Designing a nanobody against a PIN domain nuclease

The target is the PIN domain nuclease of a toxin-antitoxin system from Streptacidiphilus jiangxiensis.

Target sequence: MTSSSLRAVPDASAVLAFVFDEQGAHAVEQLLPVSAIGTDNLTEVLVRCHARGYQRTGQELAADLQALGLQVVNGTTADQAARAAELVHLSKLEKDKHNGRTLARGDGQALALAERLGLPVVTGDTLWTELQHLVQVQIALFR

Starting nanobody, numbered sequentially along the chain: DVQLVESGGGLVQPGGSLRLSCAASESIFGGGAMAWYRQGPGEQRELVAVILSNGGTNYADSVKGRFTISRDNAKNMVYLLMSNLRPEDTAVYYCNRFAAEPWGQGTQVTVSS

Here is the predicted structure of the unmutated complex.
Amino acid sequence: MTSSSLRAVPDASAVLAFVFDEQGAHAVEQLLPVSAIGTDNLTEVLVRCHARGYQRTGQELAADLQALGLQVVNGTTADQAARAAELVHLSKLEKDKHNGRTLARGDGQALALAERLGLPVVTGDTLWTELQHLVQVQIALFR
Amino acid sequence: DVQLVESGGGLVQPGGSLRLSCAASESIFGGGAMAWYRQGPGEQRELVAVILSNGGTNYADSVKGRFTISRDNAKNMVYLLMSNLRPEDTAVYYCNRFAAEPWGQGTQVTVSS
């Protein structure tokens, strides 16, 4: 996987904000052409688009996003999967510090991919910034 | 009701050129990335070109080097200059904010073979 031109890993919330023109969409728009996303997080984006009434197929939307420049990273290494699970677990150990909030599986997957690529992660979820001490990459809010 | 209008389509010979125009309301245009899509007979609608709010562009491989997308932010206009047209470019062309729904009626481009 060549990643020399990549600059960020957006989570599903960032991509959805762009697709639905939500607060922060303009910032995400500028990043997507230089961003990478894992297949599990892409699945989450597509599922949530359809849940919100998007009528085009997931294949059509995925093709649009890739044509914009979003790079889909195929395959998850065993180390990456283990790291995602560890991050979810560590977030649960601290849940009392975060009003009961924890990372979902997809959140751990996005963070682990970002660590594997050495890239910042971009999210709309403020919990992630409270968990910066757990991750090896910069966490940025797009809104 | 309809907040965008595509125009400029028509019948053209292979090798010819056309310029498509898209007039969009500020609510559609002002939010950011704009795109042209097309749908040929019996085909799925496909992205042809995208232009970001900062002017950055990207194109489908099938049209690279032949089509140019541009925008005029002051007029809320997006354009698609199509050159060296081929019969496989025959389609209804649609303009919209990137990935948005719903669609307008589009403008028909027919390249005679």

All structures and effects on binding below are a model's predictions, presumably reasonable but not measured.

The first trial applies G32F+S53I to the starting design, and predicted binding is much weaker. In CDR1, Gly32 only grazes the target's Glu29, while Ser53 in CDR2 hydrogen bonds to the target's His26 and Glu29. The variant finds no reliable binding position. Two hydrophobic side chains probably suit this polar patch poorly, though their effects cannot be separated.

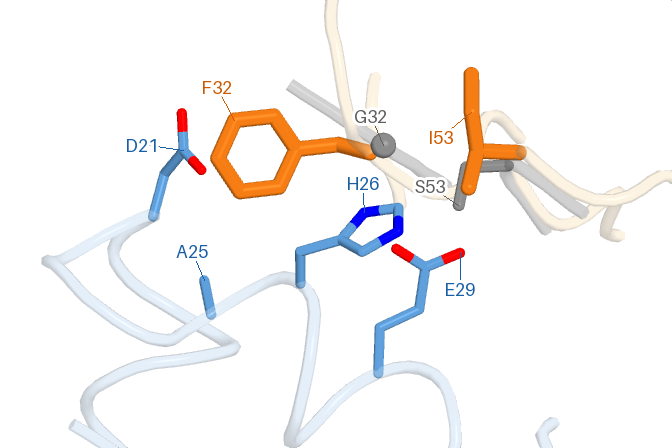
G32F+S53I, laid onto the earlier pose near target Asp21, His26 and Glu29, with old side chains gray, new ones orange and target residues blue. Here and below, any dashes link polar atoms that lie close in one sampled model; the text follows the consensus of the predictions, so the two can differ.

Trial 2, G32A+A33Y, is expected to hurt severely. The binder's Ala33, in CDR1, originally rests against the target's Phe18 and Glu29, and the variant cannot be placed with confidence. Tyrosine may be too large here, but the added methyl group at position 32 could also contribute.

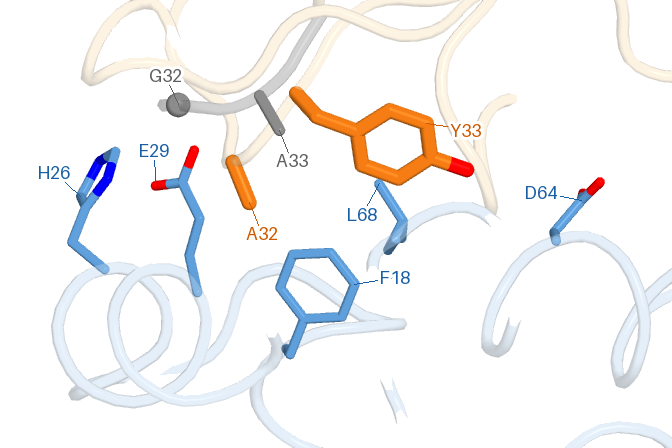
G32A+A33Y near target Phe18, His26 and Glu29.

With L52S in trial 3, the modelled interface deteriorates sharply. Leu52 of CDR2 lies against the target's Glu29, and with serine no dependable arrangement of the complex emerges. Glutamate has a nonpolar stretch below its charged tip, which leucine can plausibly cover and a short, polar serine cannot.

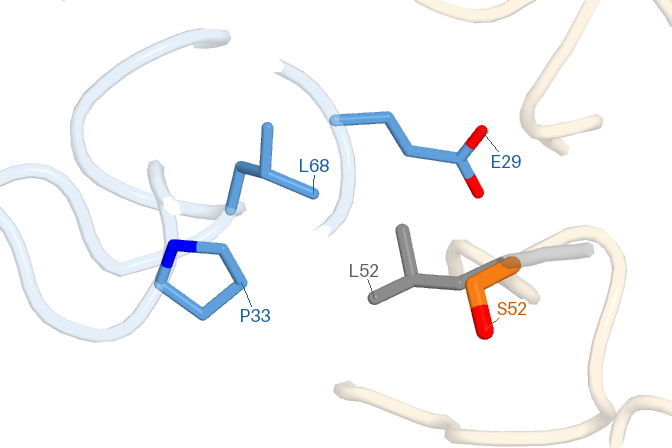
L52S, laid onto the earlier pose beside target Glu29, Pro33 and Leu68.

Trial 4 makes A33V, which is predicted to destabilize the complex. Valine keeps alanine's contacts with the target's Phe18 and Glu29, and the binder's Asn58 gains a hydrogen bond to the backbone of target Leu68. However, three binder residues lose contacts with the target: Gln44 with Glu60, Arg97 with the Val19 backbone, and Glu101 with Tyr54. The branched side chain may shift how the whole nanobody sits.

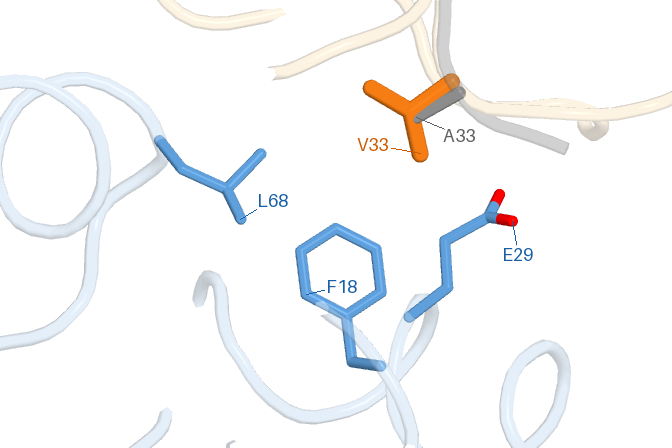
A33V beside target Phe18 and Glu29.

In trial 5, G32R+S53D leaves predicted binding about the same. The new Arg32 forms salt bridges with the target's Asp21 and Glu29, and the binder's Arg97 also pairs with Asp21. Asp53, though, gives up serine's hydrogen bonds, perhaps repelled by Glu29, and the binder's Ala33, Val50 and Leu52 each lose a packing contact. Gains and losses appear to cancel, so the starting design remains the current lead.

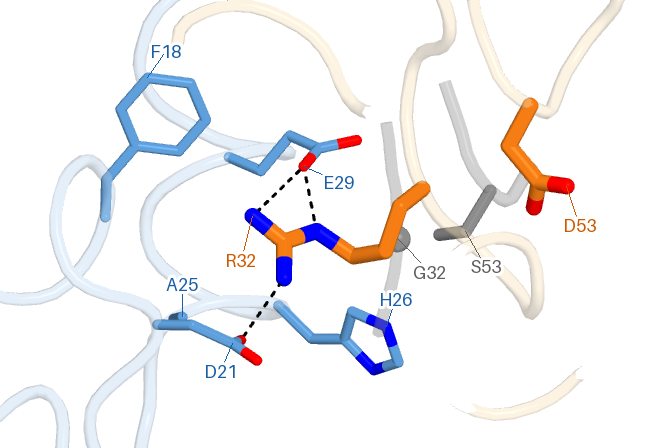
G32R+S53D near target Asp21, His26 and Glu29.

Trial 6 introduces G32K, and predicted binding is stronger. Where glycine offered no side chain, lysine lies against the target's Asp21 and forms a salt bridge with it. The backbone of neighboring Ala33 also gains a hydrogen bond to target Glu29. A long, positive side chain seems well matched to this acidic patch, and the variant becomes the current lead.

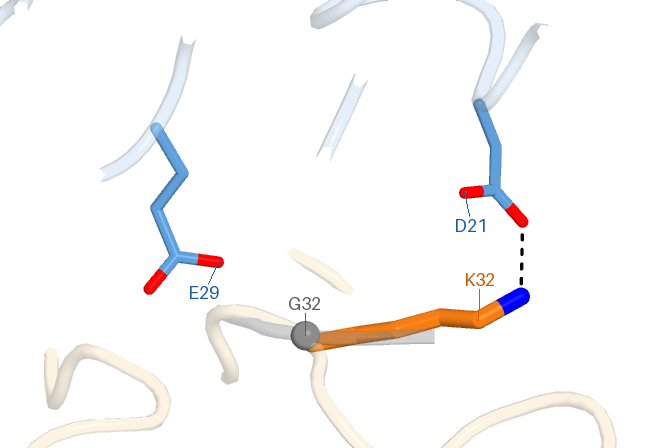
G32K with target Asp21 and Glu29.

V50I, in trial 7, has no appreciable effect on predicted binding. This CDR2 position already touches the target's Leu68, and isoleucine's extra carbon reaches Ala67 as well. The gain may be offset by framework residue Tyr37 losing its packing against target Asp64. The mutation is set aside.

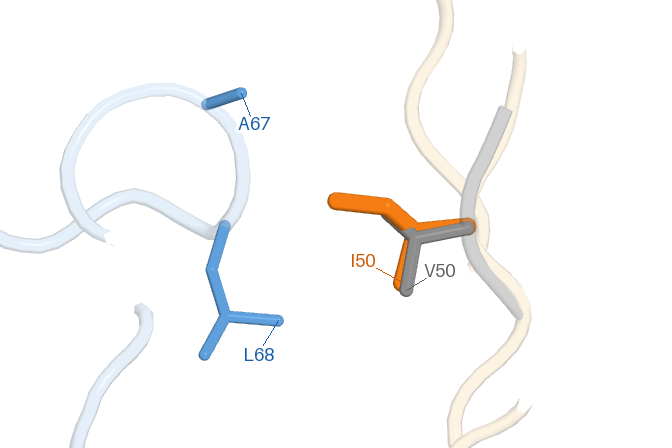
V50I beside target Ala67 and Leu68.

In trial 8, S53G is expected to hurt. Glycine preserves the backbone hydrogen bond to the target's Glu29 but loses the one made by the serine side chain. This suggests that the hydroxyl, a good donor to a carboxylate, contributes in its own right.

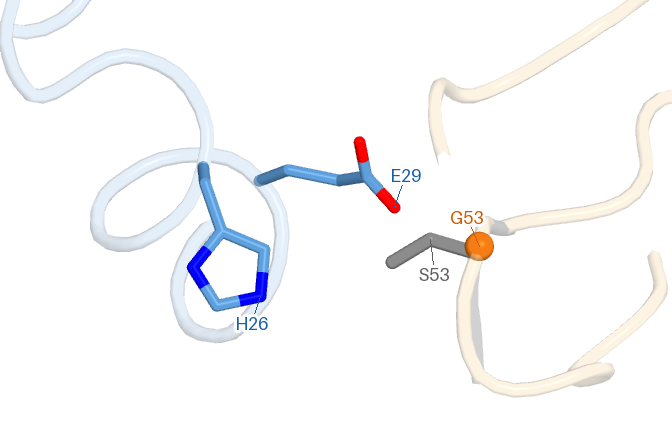
S53G near target His26 and Glu29.

The modelled interface is neither better nor worse with N58Y in trial 9. Asn58 in CDR2 hydrogen bonds to the backbone of target Ala67, whereas tyrosine leans on the target's Pro33 and Leu68. Exchanging a polar contact for nonpolar ones seems an even trade, and asparagine stays.

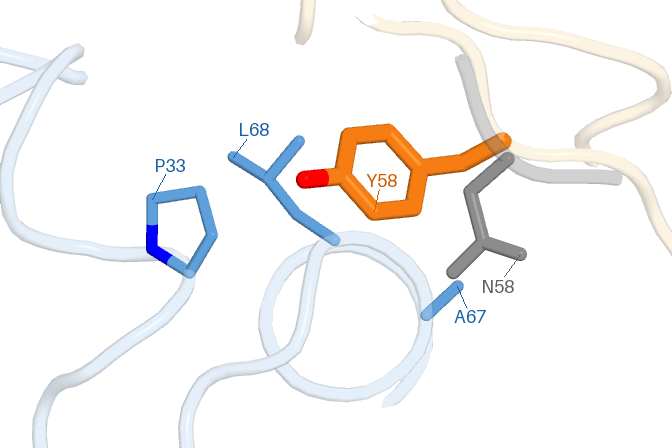
N58Y with target Pro33, Ala67 and Leu68.

Trial 10 repeats L52S, now with Lys32 present, and predicted binding is far weaker. Leucine's contact with target Glu29 is removed, and again the nanobody has no convincing placement. The added salt bridge apparently cannot compensate.

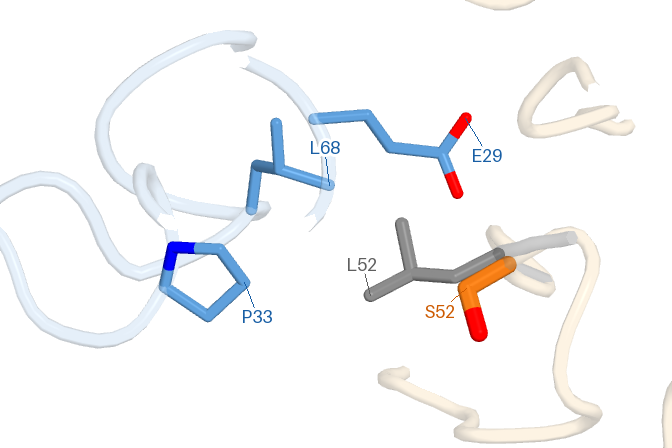
L52S, laid onto the earlier pose near target Glu29, Pro33 and Leu68.

For K32R in trial 11, predicted binding is essentially unchanged. Arginine reproduces both the packing and the salt bridge that lysine makes with the target's Asp21, so length and positive charge probably matter more than the particular charged group. The current lead keeps lysine.

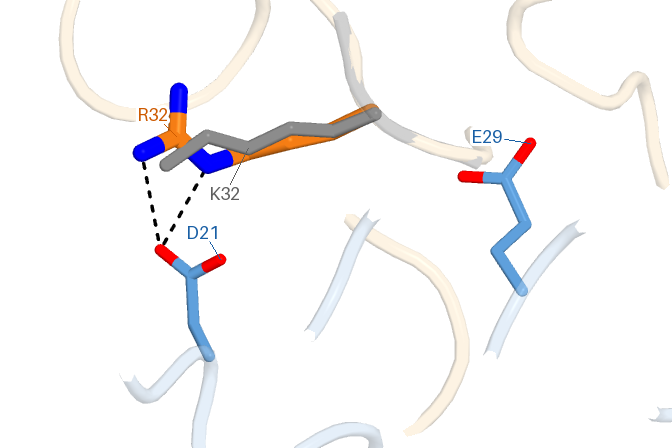
K32R with target Asp21 and Glu29.

Trial 12 combines V50I+N58K, and the modelled interface improves. Ile50 again extends from the target's Leu68 to Ala67, while Lys58 gives up asparagine's hydrogen bond and only brushes those two residues. The binder's Ala33 and Leu47 lose packing against target Phe18 and Asp64, respectively. These contacts do not readily explain the gain. Since V50I alone was neutral, lysine may help by itself or only in this pairing. Both mutations enter the current lead.

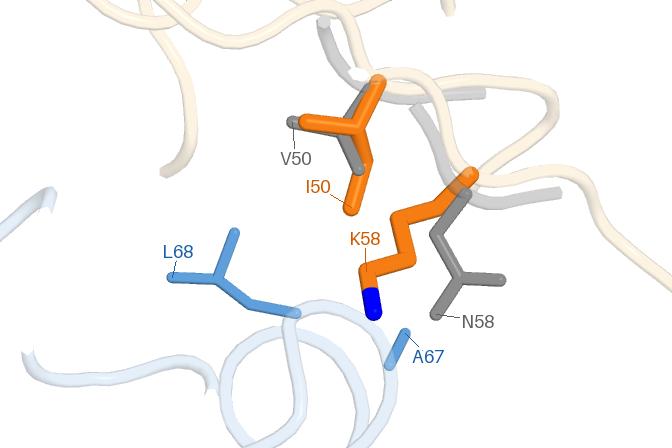
V50I+N58K beside target Ala67 and Leu68.

A33Y, made alone in trial 13, is predicted to destabilize the complex greatly. Tyrosine keeps the backbone hydrogen bond to target Glu29 but packs against Phe18 instead of Glu29. In CDR3, Phe98 gains contacts and Arg97 forms a salt bridge with target Asp21, yet Arg97 loses its hydrogen bond to the backbone of target Val19, and Glu101 loses those to target Gln55 and Arg56. As with valine, extra bulk here seems to disturb CDR3.

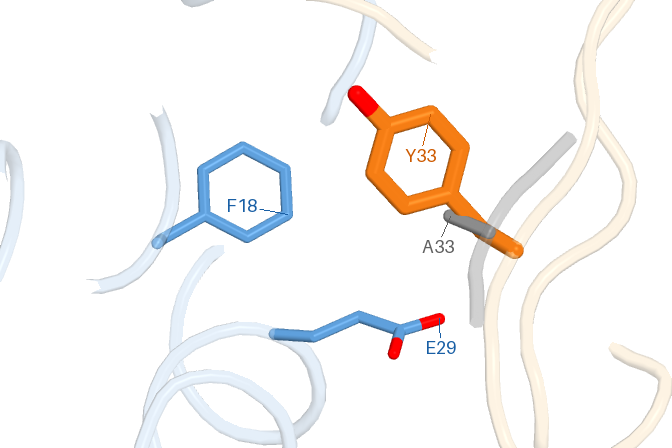
A33Y beside target Phe18 and Glu29.

Trial 14 makes A99V in CDR3, which is expected to help. Valine retains alanine's backbone hydrogen bond to the target's Tyr54 and adds contacts with its Val19 and Leu61, although the binder's Phe98 loses touch with target Leu65. The larger side chain probably fills hydrophobic space that alanine left open. This variant becomes the current lead.

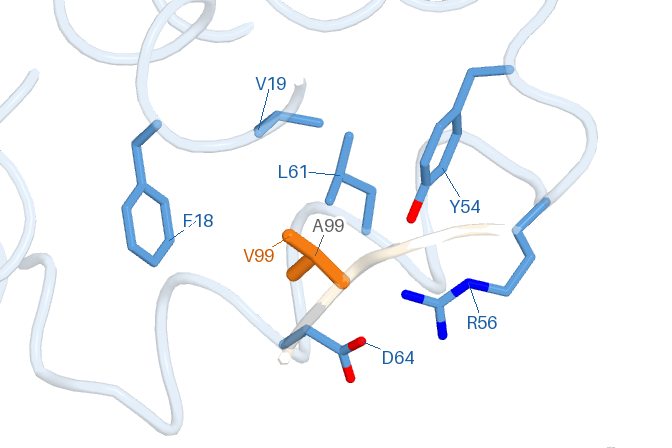
A99V among target Val19, Tyr54 and Leu61.

With R97Y+V99I in trial 15, predicted binding is much weaker. Arg97 hydrogen bonds to the target backbone at Phe18 and Val19 and lies against Asp21, whereas tyrosine makes no lasting contact. Ile99 keeps valine's contacts and adds the target's Arg56, Asp64 and Leu65. Losing arginine is the likelier cause, but neither mutation is tested alone, and neither is kept.

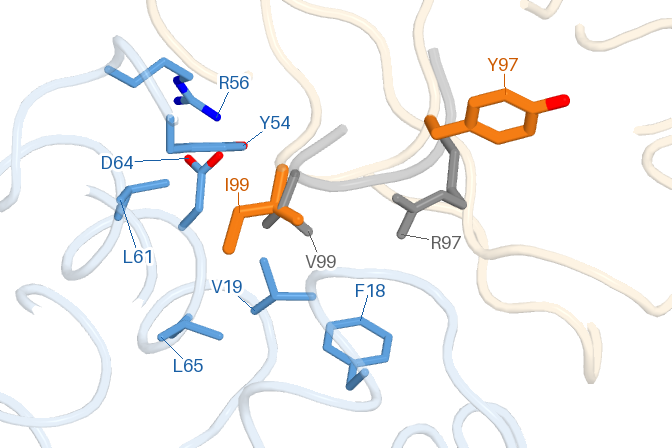
R97Y+V99I among target Phe18, Val19, Tyr54 and Leu61.

The best design is therefore that of trial 14, carrying G32K+V50I+N58K+A99V. Its interface is modelled with confidence, and its predicted binding is far stronger than that of the starting nanobody.

Final sequence: DVQLVESGGGLVQPGGSLRLSCAASESIFGGKAMAWYRQGPGEQRELVAIILSNGGTKYADSVKGRFTISRDNAKNMVYLLMSNLRPEDTAVYYCNRFVAEPWGQGTQVTVSS

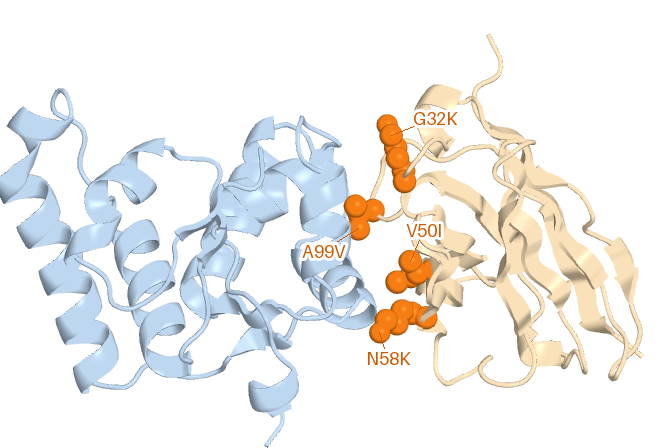
The final complex, with the target pale blue, the binder pale orange and side chains that differ from the start as orange spheres.

Against this target, the predictions favor a long, positive side chain at binder position 32 to pair with target Asp21. Around target Glu29, they favor a small Ala33, a hydrophobic Leu52 and the hydroxyl of Ser53. Nonpolar target surface is best covered by Val99 against Val19 and Leu61, and by Ile50, together with Lys58, near Ala67 and Leu68.

Arg97 appears worth keeping for its hydrogen bonds to the target backbone. The binder's Tyr37, Phe98 and Glu101 also carry the modelled interface, although none was varied. The predictions argue against enlarging residue 33, shrinking Leu52 to serine or removing the Ser53 hydroxyl, and they disfavor new contacts gained at the expense of CDR3's hydrogen bonds to the target backbone.